The starting design is a 64-residue minibinder that lays its second strand alongside a strand of the target, the aklanonic acid methyl ester cyclase DnrD, and rests its helix on a neighbouring hydrophobic patch. No binder here has been made or tested: structures and outcomes alike are computed.

Target sequence: MSTDNEIAVQRFYEALATGDTSLVDEALAPDWEAVPALRTGPGADGWKKSIEHLRGAFSGLTVTIADVVESGEMVAVRSVGRGIHVGELLGVEGTGREVEFRASDFHQVVDGRIVRTWHLEDYFGIATQIGLEFTRGA

Starting binder sequence: MKRVRATVTYRDLNGEERVEVVDGIVADAISNEDLRDIVLSFLGIDDPDAEFEFEVLGHVEPLR

The binder's Val21, Asp23 and Ile25 form backbone hydrogen bonds with the target's Gly137, Thr135 and Glu133. Its Ile38 and Phe42 share the patch formed by the target's Leu90, Tyr123, Phe124, Ala127 and Phe134, while its acidic residues pair with the target's Arg39 and Arg136. Mutations are always in the binder; Arg39 and all residues numbered 90 or higher belong to the target. Each trial builds on the best design so far, the current lead, which at first is the starting design.

Trial 1 makes Asp37Glu and Ile38Phe. Asp37 forms a salt bridge with Arg39 and touches Tyr123, while Ile38 sits against Leu90, Tyr123, Ala127 and Phe134. The substitutions are predicted to reduce affinity sharply. No reliable bound arrangement emerges, so there are no new contacts to read, but a phenyl ring may be too bulky for this spot.

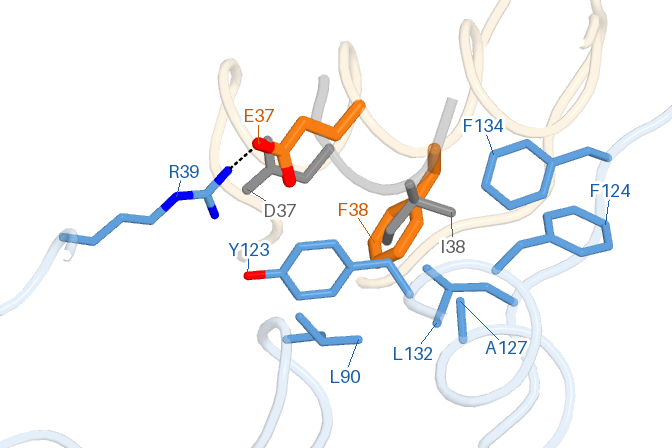
Ile38Phe and Asp37Glu near the target's Arg39, Leu90, Tyr123 and Phe134, with old side chains gray, new ones orange and target residues blue. Each close-up shows one of several predicted models, with close polar atoms joined by dashes; the text follows the consensus of the predictions, so the two can differ.

Trial 2 combines Ala27Ser, Asp37Ser and Phe42Tyr. Ala27 touches Gly91, Asp37 pairs with Arg39, and Phe42 lies against Phe124, Phe134, Thr135 and Arg136. With these in place, predicted binding is weaker than for the current lead. Each new hydroxyl finds a hydrogen bond: Ser27 to the Gly91 backbone, Ser37 to Arg39, and Tyr42 to the Arg136 backbone. Such bonds may not repay the cost of taking polar groups out of water.

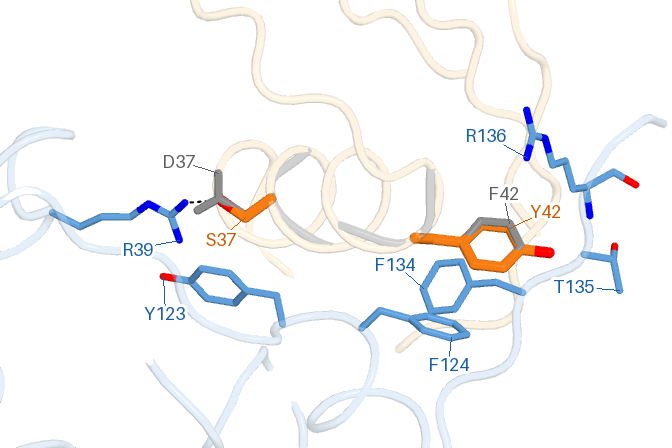
Phe42Tyr and Asp37Ser beside the target's Arg39, Tyr123, Phe124, Phe134 and Arg136.

Trial 3 introduces Asp23Thr, Ile30Leu and Ser31Gln. Asp23 pairs with Thr135 through the backbone; Ile30 only grazes Leu90, Gly91 and Leu132, and Ser31 grazes Arg39. The computed verdict is a probable impairment. Thr23 keeps the pairing, Leu30 settles on Leu90 and Gln31 finds no steady partner. The binder's Met1 leaves Leu132, but the contacts offer no clear explanation.

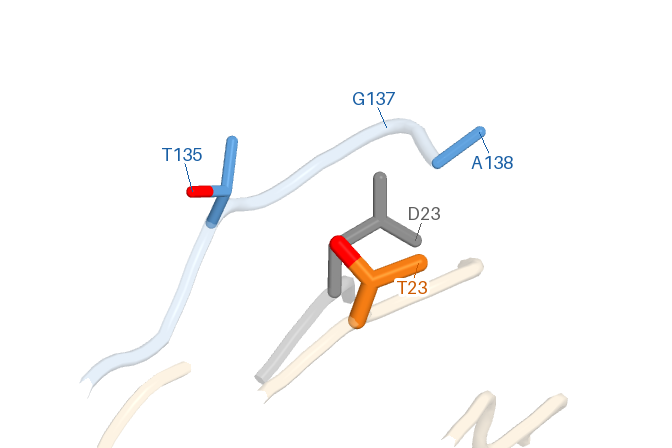
Asp23Thr beside the target's Thr135, Gly137 and Ala138.

Trial 4 makes Met1Leu, Val22His and Ile25His. The old residues rest on Leu132, Phe134 and Glu133, respectively. The substitutions are expected to lower affinity greatly, and the complex cannot be modelled with confidence. Valine and isoleucine branch at the beta carbon and favor strands, so replacing both with histidine may unsettle the pairing edge.

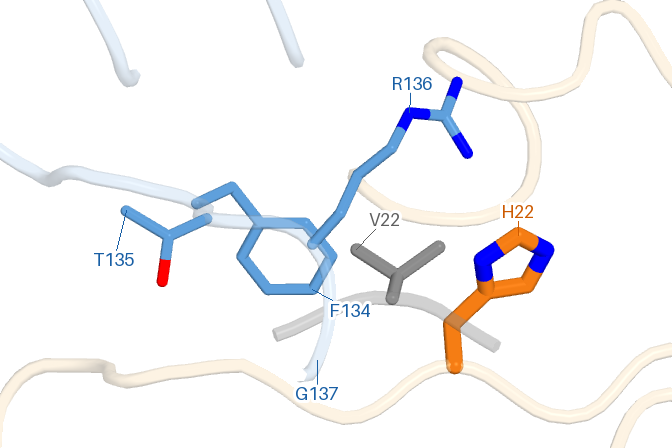
Val22His beside the target's Phe134, Thr135, Arg136 and Gly137.

Trial 5 brings Ala29Arg, Ile30Met and Asp34Leu. Ala29 and Ile30 only brush the target around Gly91, whereas Asp34 pairs with Arg39 and touches Leu90. Modelled binding is much weaker than for the current lead. Arg29 gains a salt bridge to Glu93, and Met30 and Leu34 both touch Leu90. However, the bridge from position 34 disappears, and the binder's Glu33 also leaves Arg39, which suggests that this polar anchor matters.

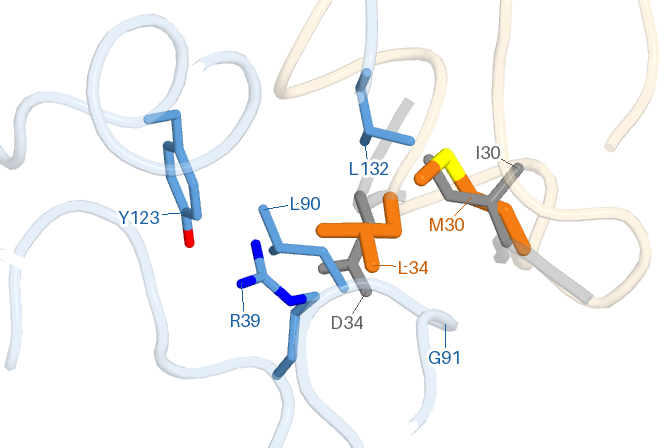
Asp34Leu and Ile30Met near the target's Arg39, Leu90, Gly91 and Leu132.

Trial 6 pairs Ile25Met with Ala27Met. Ile25 both hydrogen bonds to Glu133 and lies against it, and Ala27 touches Gly91. The prediction is a severe impairment. Met25 keeps the backbone bond but loses the packing, while Met27 reaches Gly91 and Val92. Long, flexible side chains may be poor substitutes for compact ones here.

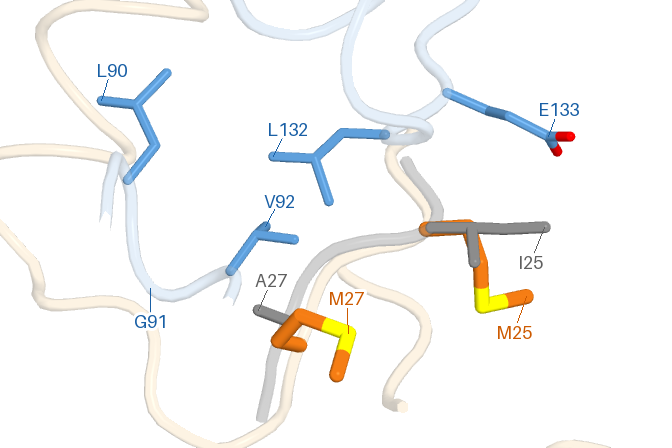
Ala27Met and Ile25Met beside the target's Gly91, Val92, Leu132 and Glu133.

Trial 7 makes Val21Glu, Ser31Ala and Phe42Gln. Val21 bonds to and rests on Gly137, Ser31 skims Arg39, and Phe42 spans Phe124 and Phe134 through Arg136. The substitutions cut predicted affinity steeply. Glu21 retains only its backbone bond, Ala31 has no steady contact, and Gln42 touches just Phe124. Lost nonpolar packing, especially from the ring, is a plausible cause.

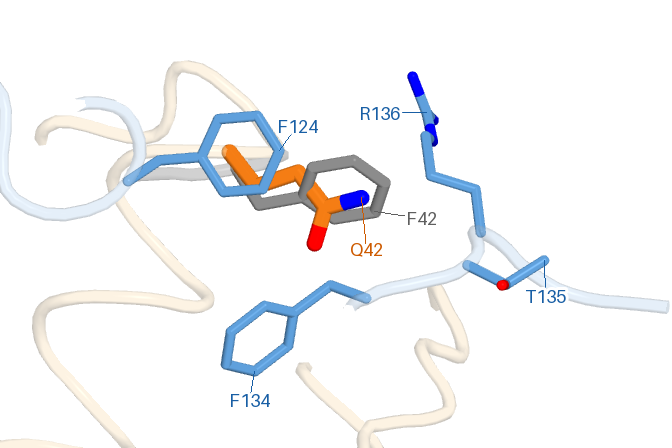
Phe42Gln near the target's Phe124, Phe134, Thr135 and Arg136.

Trial 8 combines Ile25Thr and Ile38Glu, replacing the isoleucines on Glu133 and in the hydrophobic patch. With both in place, binding is computed to be weaker than for the current lead. Thr25 keeps only the backbone bond. Glu38 retains the old neighbours and adds a hydrogen bond to the Phe124 backbone, but a carboxylate is probably costly to bury among nonpolar side chains.

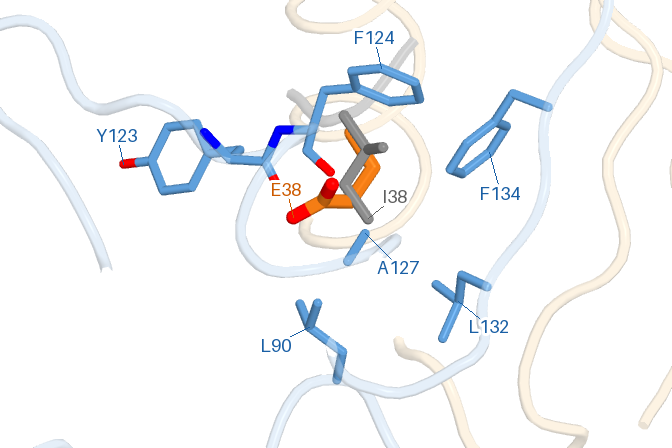
Ile38Glu among the target's Leu90, Tyr123, Phe124, Ala127 and Phe134.

Trial 9 introduces Ala27Glu and Ile30Tyr in the binder's loop, where Ala27 touches Gly91 and Ile30 skims Leu90, Gly91 and Leu132. The predicted result is a major impairment, with no trustworthy placement of the binder. Both replacements are larger, and the closely facing loops may lack room for them.

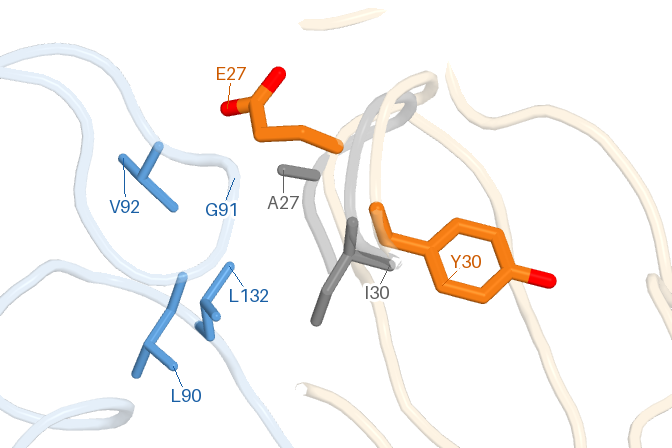
Ala27Glu and Ile30Tyr near the target's Leu90, Gly91, Val92 and Leu132.

Trial 10 makes Glu20Tyr, Ile38Lys and Phe42Ile. Glu20 forms a salt bridge with Arg136, and the other two cover the hydrophobic patch. The substitutions are predicted to reduce affinity. The binder shifts: Ile42 takes over the former contacts of Ile38, Lys38 lands near the like charge of Arg39, and the binder's Val19 replaces Val21 opposite Gly137. Tyr20 merely rests on Arg136. The patch seems to prefer a nonpolar occupant even at the price of a changed strand pairing.

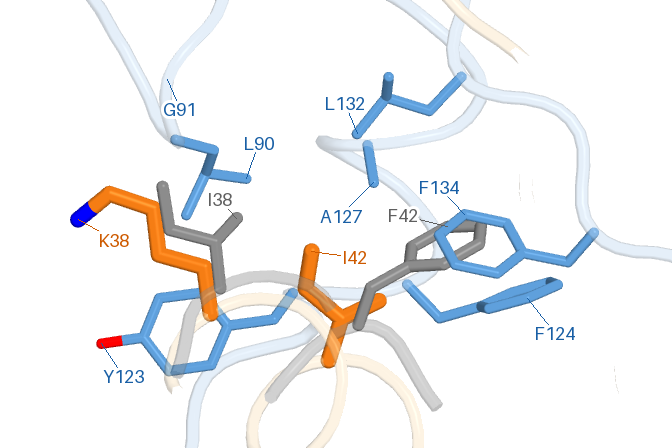
Phe42Ile and Ile38Lys near the target's Leu90, Tyr123, Phe124 and Phe134, with the old binder laid onto the new pose.

Trial 11 pairs Gly24Ser with Ile38Val. Gly24 hardly reaches Glu133 and Phe134, while Ile38 meets Leu90, Tyr123, Ala127 and Phe134. With these in place, predicted binding is stronger, and this design becomes the current lead. Val38 keeps all those contacts, and Ser24 now lies against Phe134, as does the binder's Val39; Ile30 settles on Leu90. Serine may steady the strand, or the smaller valine may let the helix sit more snugly. The trial cannot separate the two.

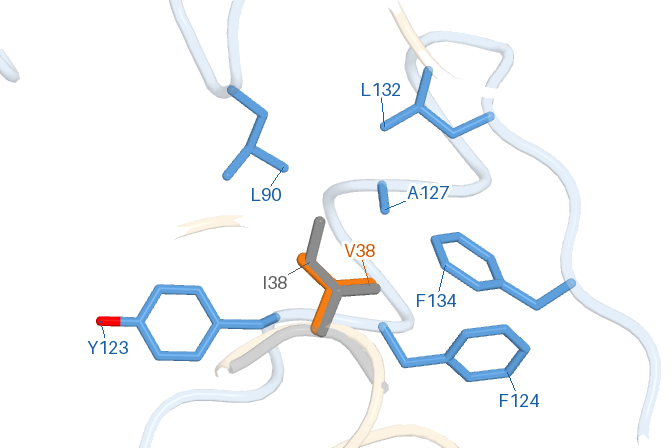
Ile38Val among the target's Leu90, Tyr123, Phe124, Ala127 and Phe134.

Trial 12 brings Val22Thr, Asp23Arg and Ile30Val. Val22 rests on Phe134, Asp23 pairs with Thr135, and Ile30 touches Leu90. The computed verdict is a heavy impairment, with no dependable model of the complex. A hydroxyl next to Phe134 or the charge reversal at 23 could be responsible.

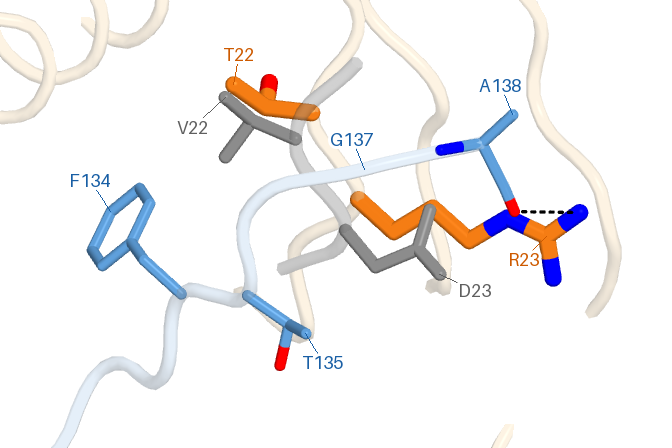
Asp23Arg and Val22Thr beside the target's Phe134, Thr135 and Gly137.

Trial 13 makes Ser41Arg, Phe42Arg and Leu43Ile. Ser41 touches Tyr123 and Phe124 and hydrogen bonds to their backbone, Phe42 lies between Phe124 and Arg136, and Leu43 touches Arg136. The substitutions are expected to reduce affinity drastically, and the binder's position becomes uncertain. Long, positive side chains probably suit neither the aromatic surface nor the nearby Arg136.

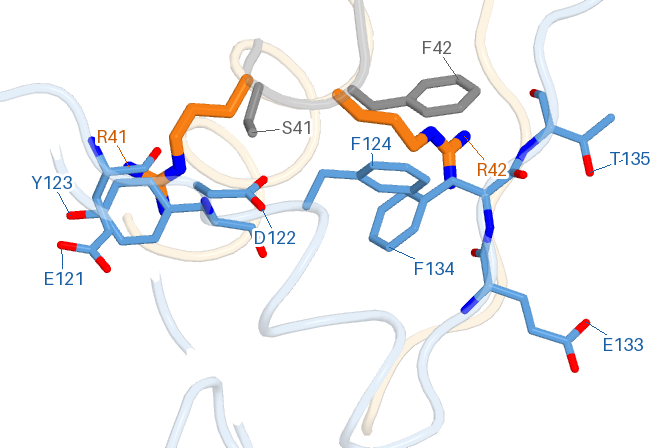
Ser41Arg and Phe42Arg near the target's Tyr123, Phe124 and Phe134, with the variant laid onto the earlier design's pose.

Trial 14 combines Val21Ile, Asp37Ile and Leu40Met. Val21 makes a backbone bond to Gly137, Asp37 pairs with Arg39 and touches Tyr123, and Leu40 has no steady target contact. Modelled binding is stronger, so all three carry forward into the current lead. Ile21 adds packing on Gly137, Ile37 lies against Arg39 and Tyr123, and Met40 stays clear of the target. The salt bridge at 37 thus appears dispensable, perhaps because nonpolar contact compensates where the earlier glutamate and serine could not.

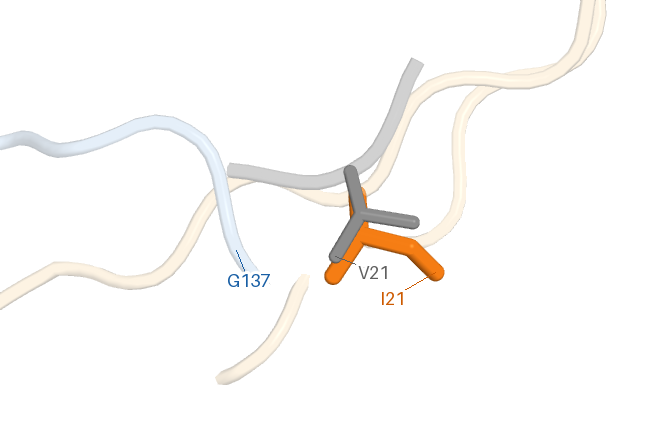
Val21Ile beside the target's Gly137.

Trial 15 introduces Ser24Tyr, Val38Ala and Leu63Ile. Ser24 touches Phe134, Val38 fills the hydrophobic patch, and Leu63 has no steady partner on the target. The prediction is a large impairment, and no credible complex results. Alanine may leave a cavity in the patch, while tyrosine may crowd Phe134.

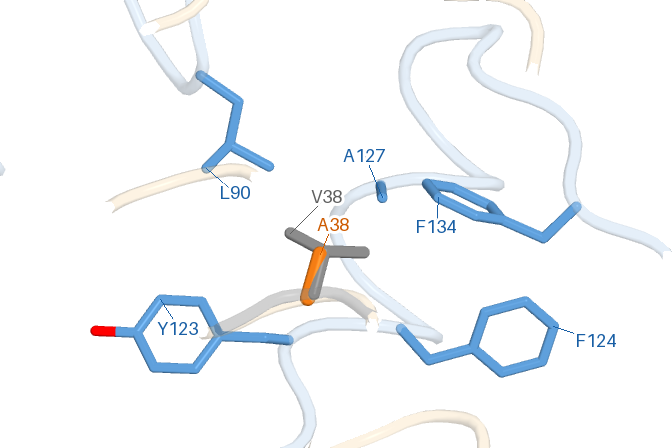
Val38Ala near the target's Leu90, Tyr123, Ala127 and Phe134, with the variant laid onto the earlier design's pose.

Trial 16 makes Glu33Asp, Phe42Val and His59Glu. Glu33 rests on Arg39, Phe42 reaches Phe124, Phe134, Thr135 and Arg136, and His59 makes no steady target contact. The substitutions lower predicted affinity. Asp33 only brushes Arg39, Val42 loses Thr135 and Arg136, and Glu59 remains unengaged. The shorter side chains likely cover too little of the target.

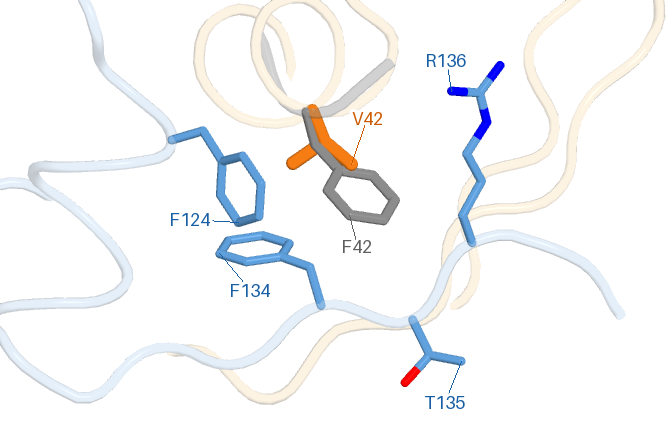
Phe42Val near the target's Phe124, Phe134, Thr135 and Arg136.

Trial 17 brings Val39Thr, Ser41Gln and Arg64Asn. The binder's Val39 touches Phe134, Ser41 rests on Tyr123 and Phe124 and bonds to the latter's backbone, and Arg64 has no steady target contact. With these in place, binding is computed to be stronger, making this the current lead. Gln41 hydrogen bonds to the backbone of Glu121, Tyr123 and Phe124. Thr39 only grazes Phe134 and Asn64 grazes Arg97, while the binder's Leu35 gains Phe134 and Val38 gains Phe124. Glutamine's longer, neutral amide is an appealing explanation, though it is not tested alone.

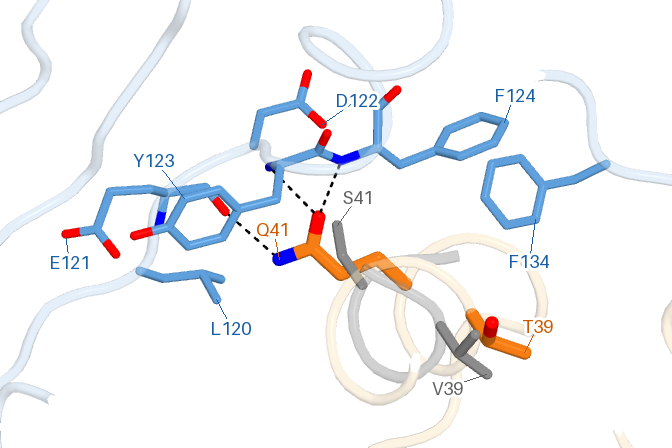
Ser41Gln and Val39Thr near the target's Glu121, Tyr123, Phe124 and Phe134.

Trial 18 combines Asp23Thr, Ala27Arg and Leu35Met. Asp23 pairs with Thr135, Ala27 touches Gly91 and Val92, and Leu35 touches Phe134. The predicted outcome is a steep impairment. Thr23 adds hydrogen bonds to the backbone of Gly137 and Ala138, and Arg27 keeps the alanine's neighbours, but Met35 loses Phe134. That loss, or a bulky charge at 27, may outweigh the extra bonds.

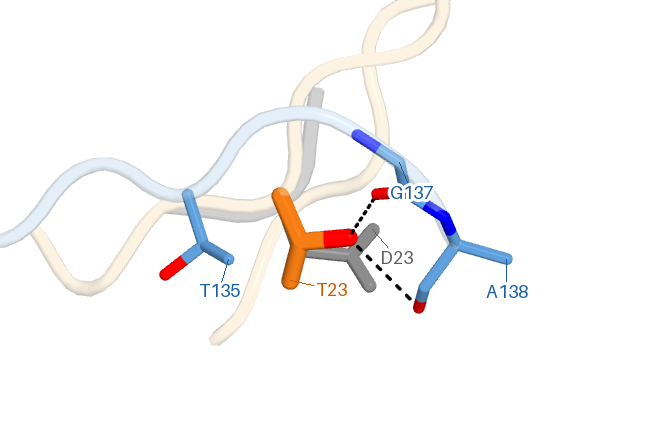
Asp23Thr beside the target's Thr135, Gly137 and Ala138.

The best design overall comes from trial 17 and is predicted to bind far better than the start, with a confidently modelled interface. It carries Val21Ile, Gly24Ser, Asp37Ile, Ile38Val, Val39Thr, Leu40Met, Ser41Gln and Arg64Asn.

Final binder sequence: MKRVRATVTYRDLNGEERVEIVDSIVADAISNEDLRIVTMQFLGIDDPDAEFEFEVLGHVEPLN

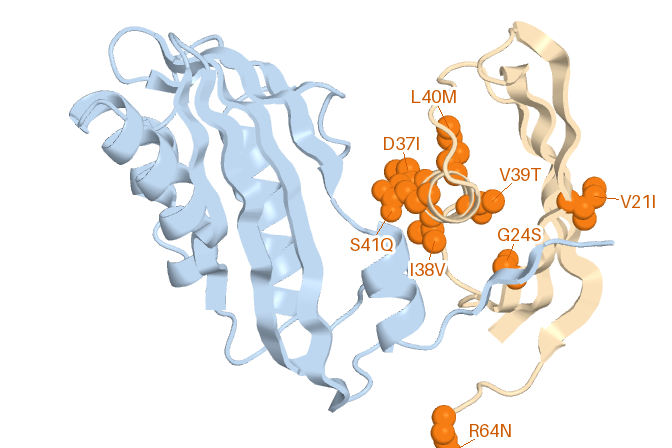
The whole final complex, with the target pale blue, the binder pale orange and the side chains that differ from the start as orange spheres.

Because every trial changes several residues, preferences at single positions remain inferences. The predictions favor a binder strand that pairs with the target's Glu133, Thr135 and Gly137, with isoleucine at binder positions 21 and 25, aspartate at 23, and small Ser24 and nonpolar Val26 against Phe134. In the loop, they favor alanine at 27, facing Gly91 and Val92, and isoleucine at 30, on Leu90.

On the helix, they favor a compact, branched hydrophobic residue at 38 and phenylalanine at 42 to cover the patch around Phe124 and Phe134, supported by Leu35 and by Ile37 on Tyr123. Polar groups appear most useful at the margins: Gln41 toward the target's backbone near Tyr123, Asp34 toward Arg39, and Glu20 toward Arg136. The predictions argue against charge at 38 or 42, an aromatic ring or alanine at 38, larger residues at 27, and giving up nonpolar packing merely to gain hydrogen bonds.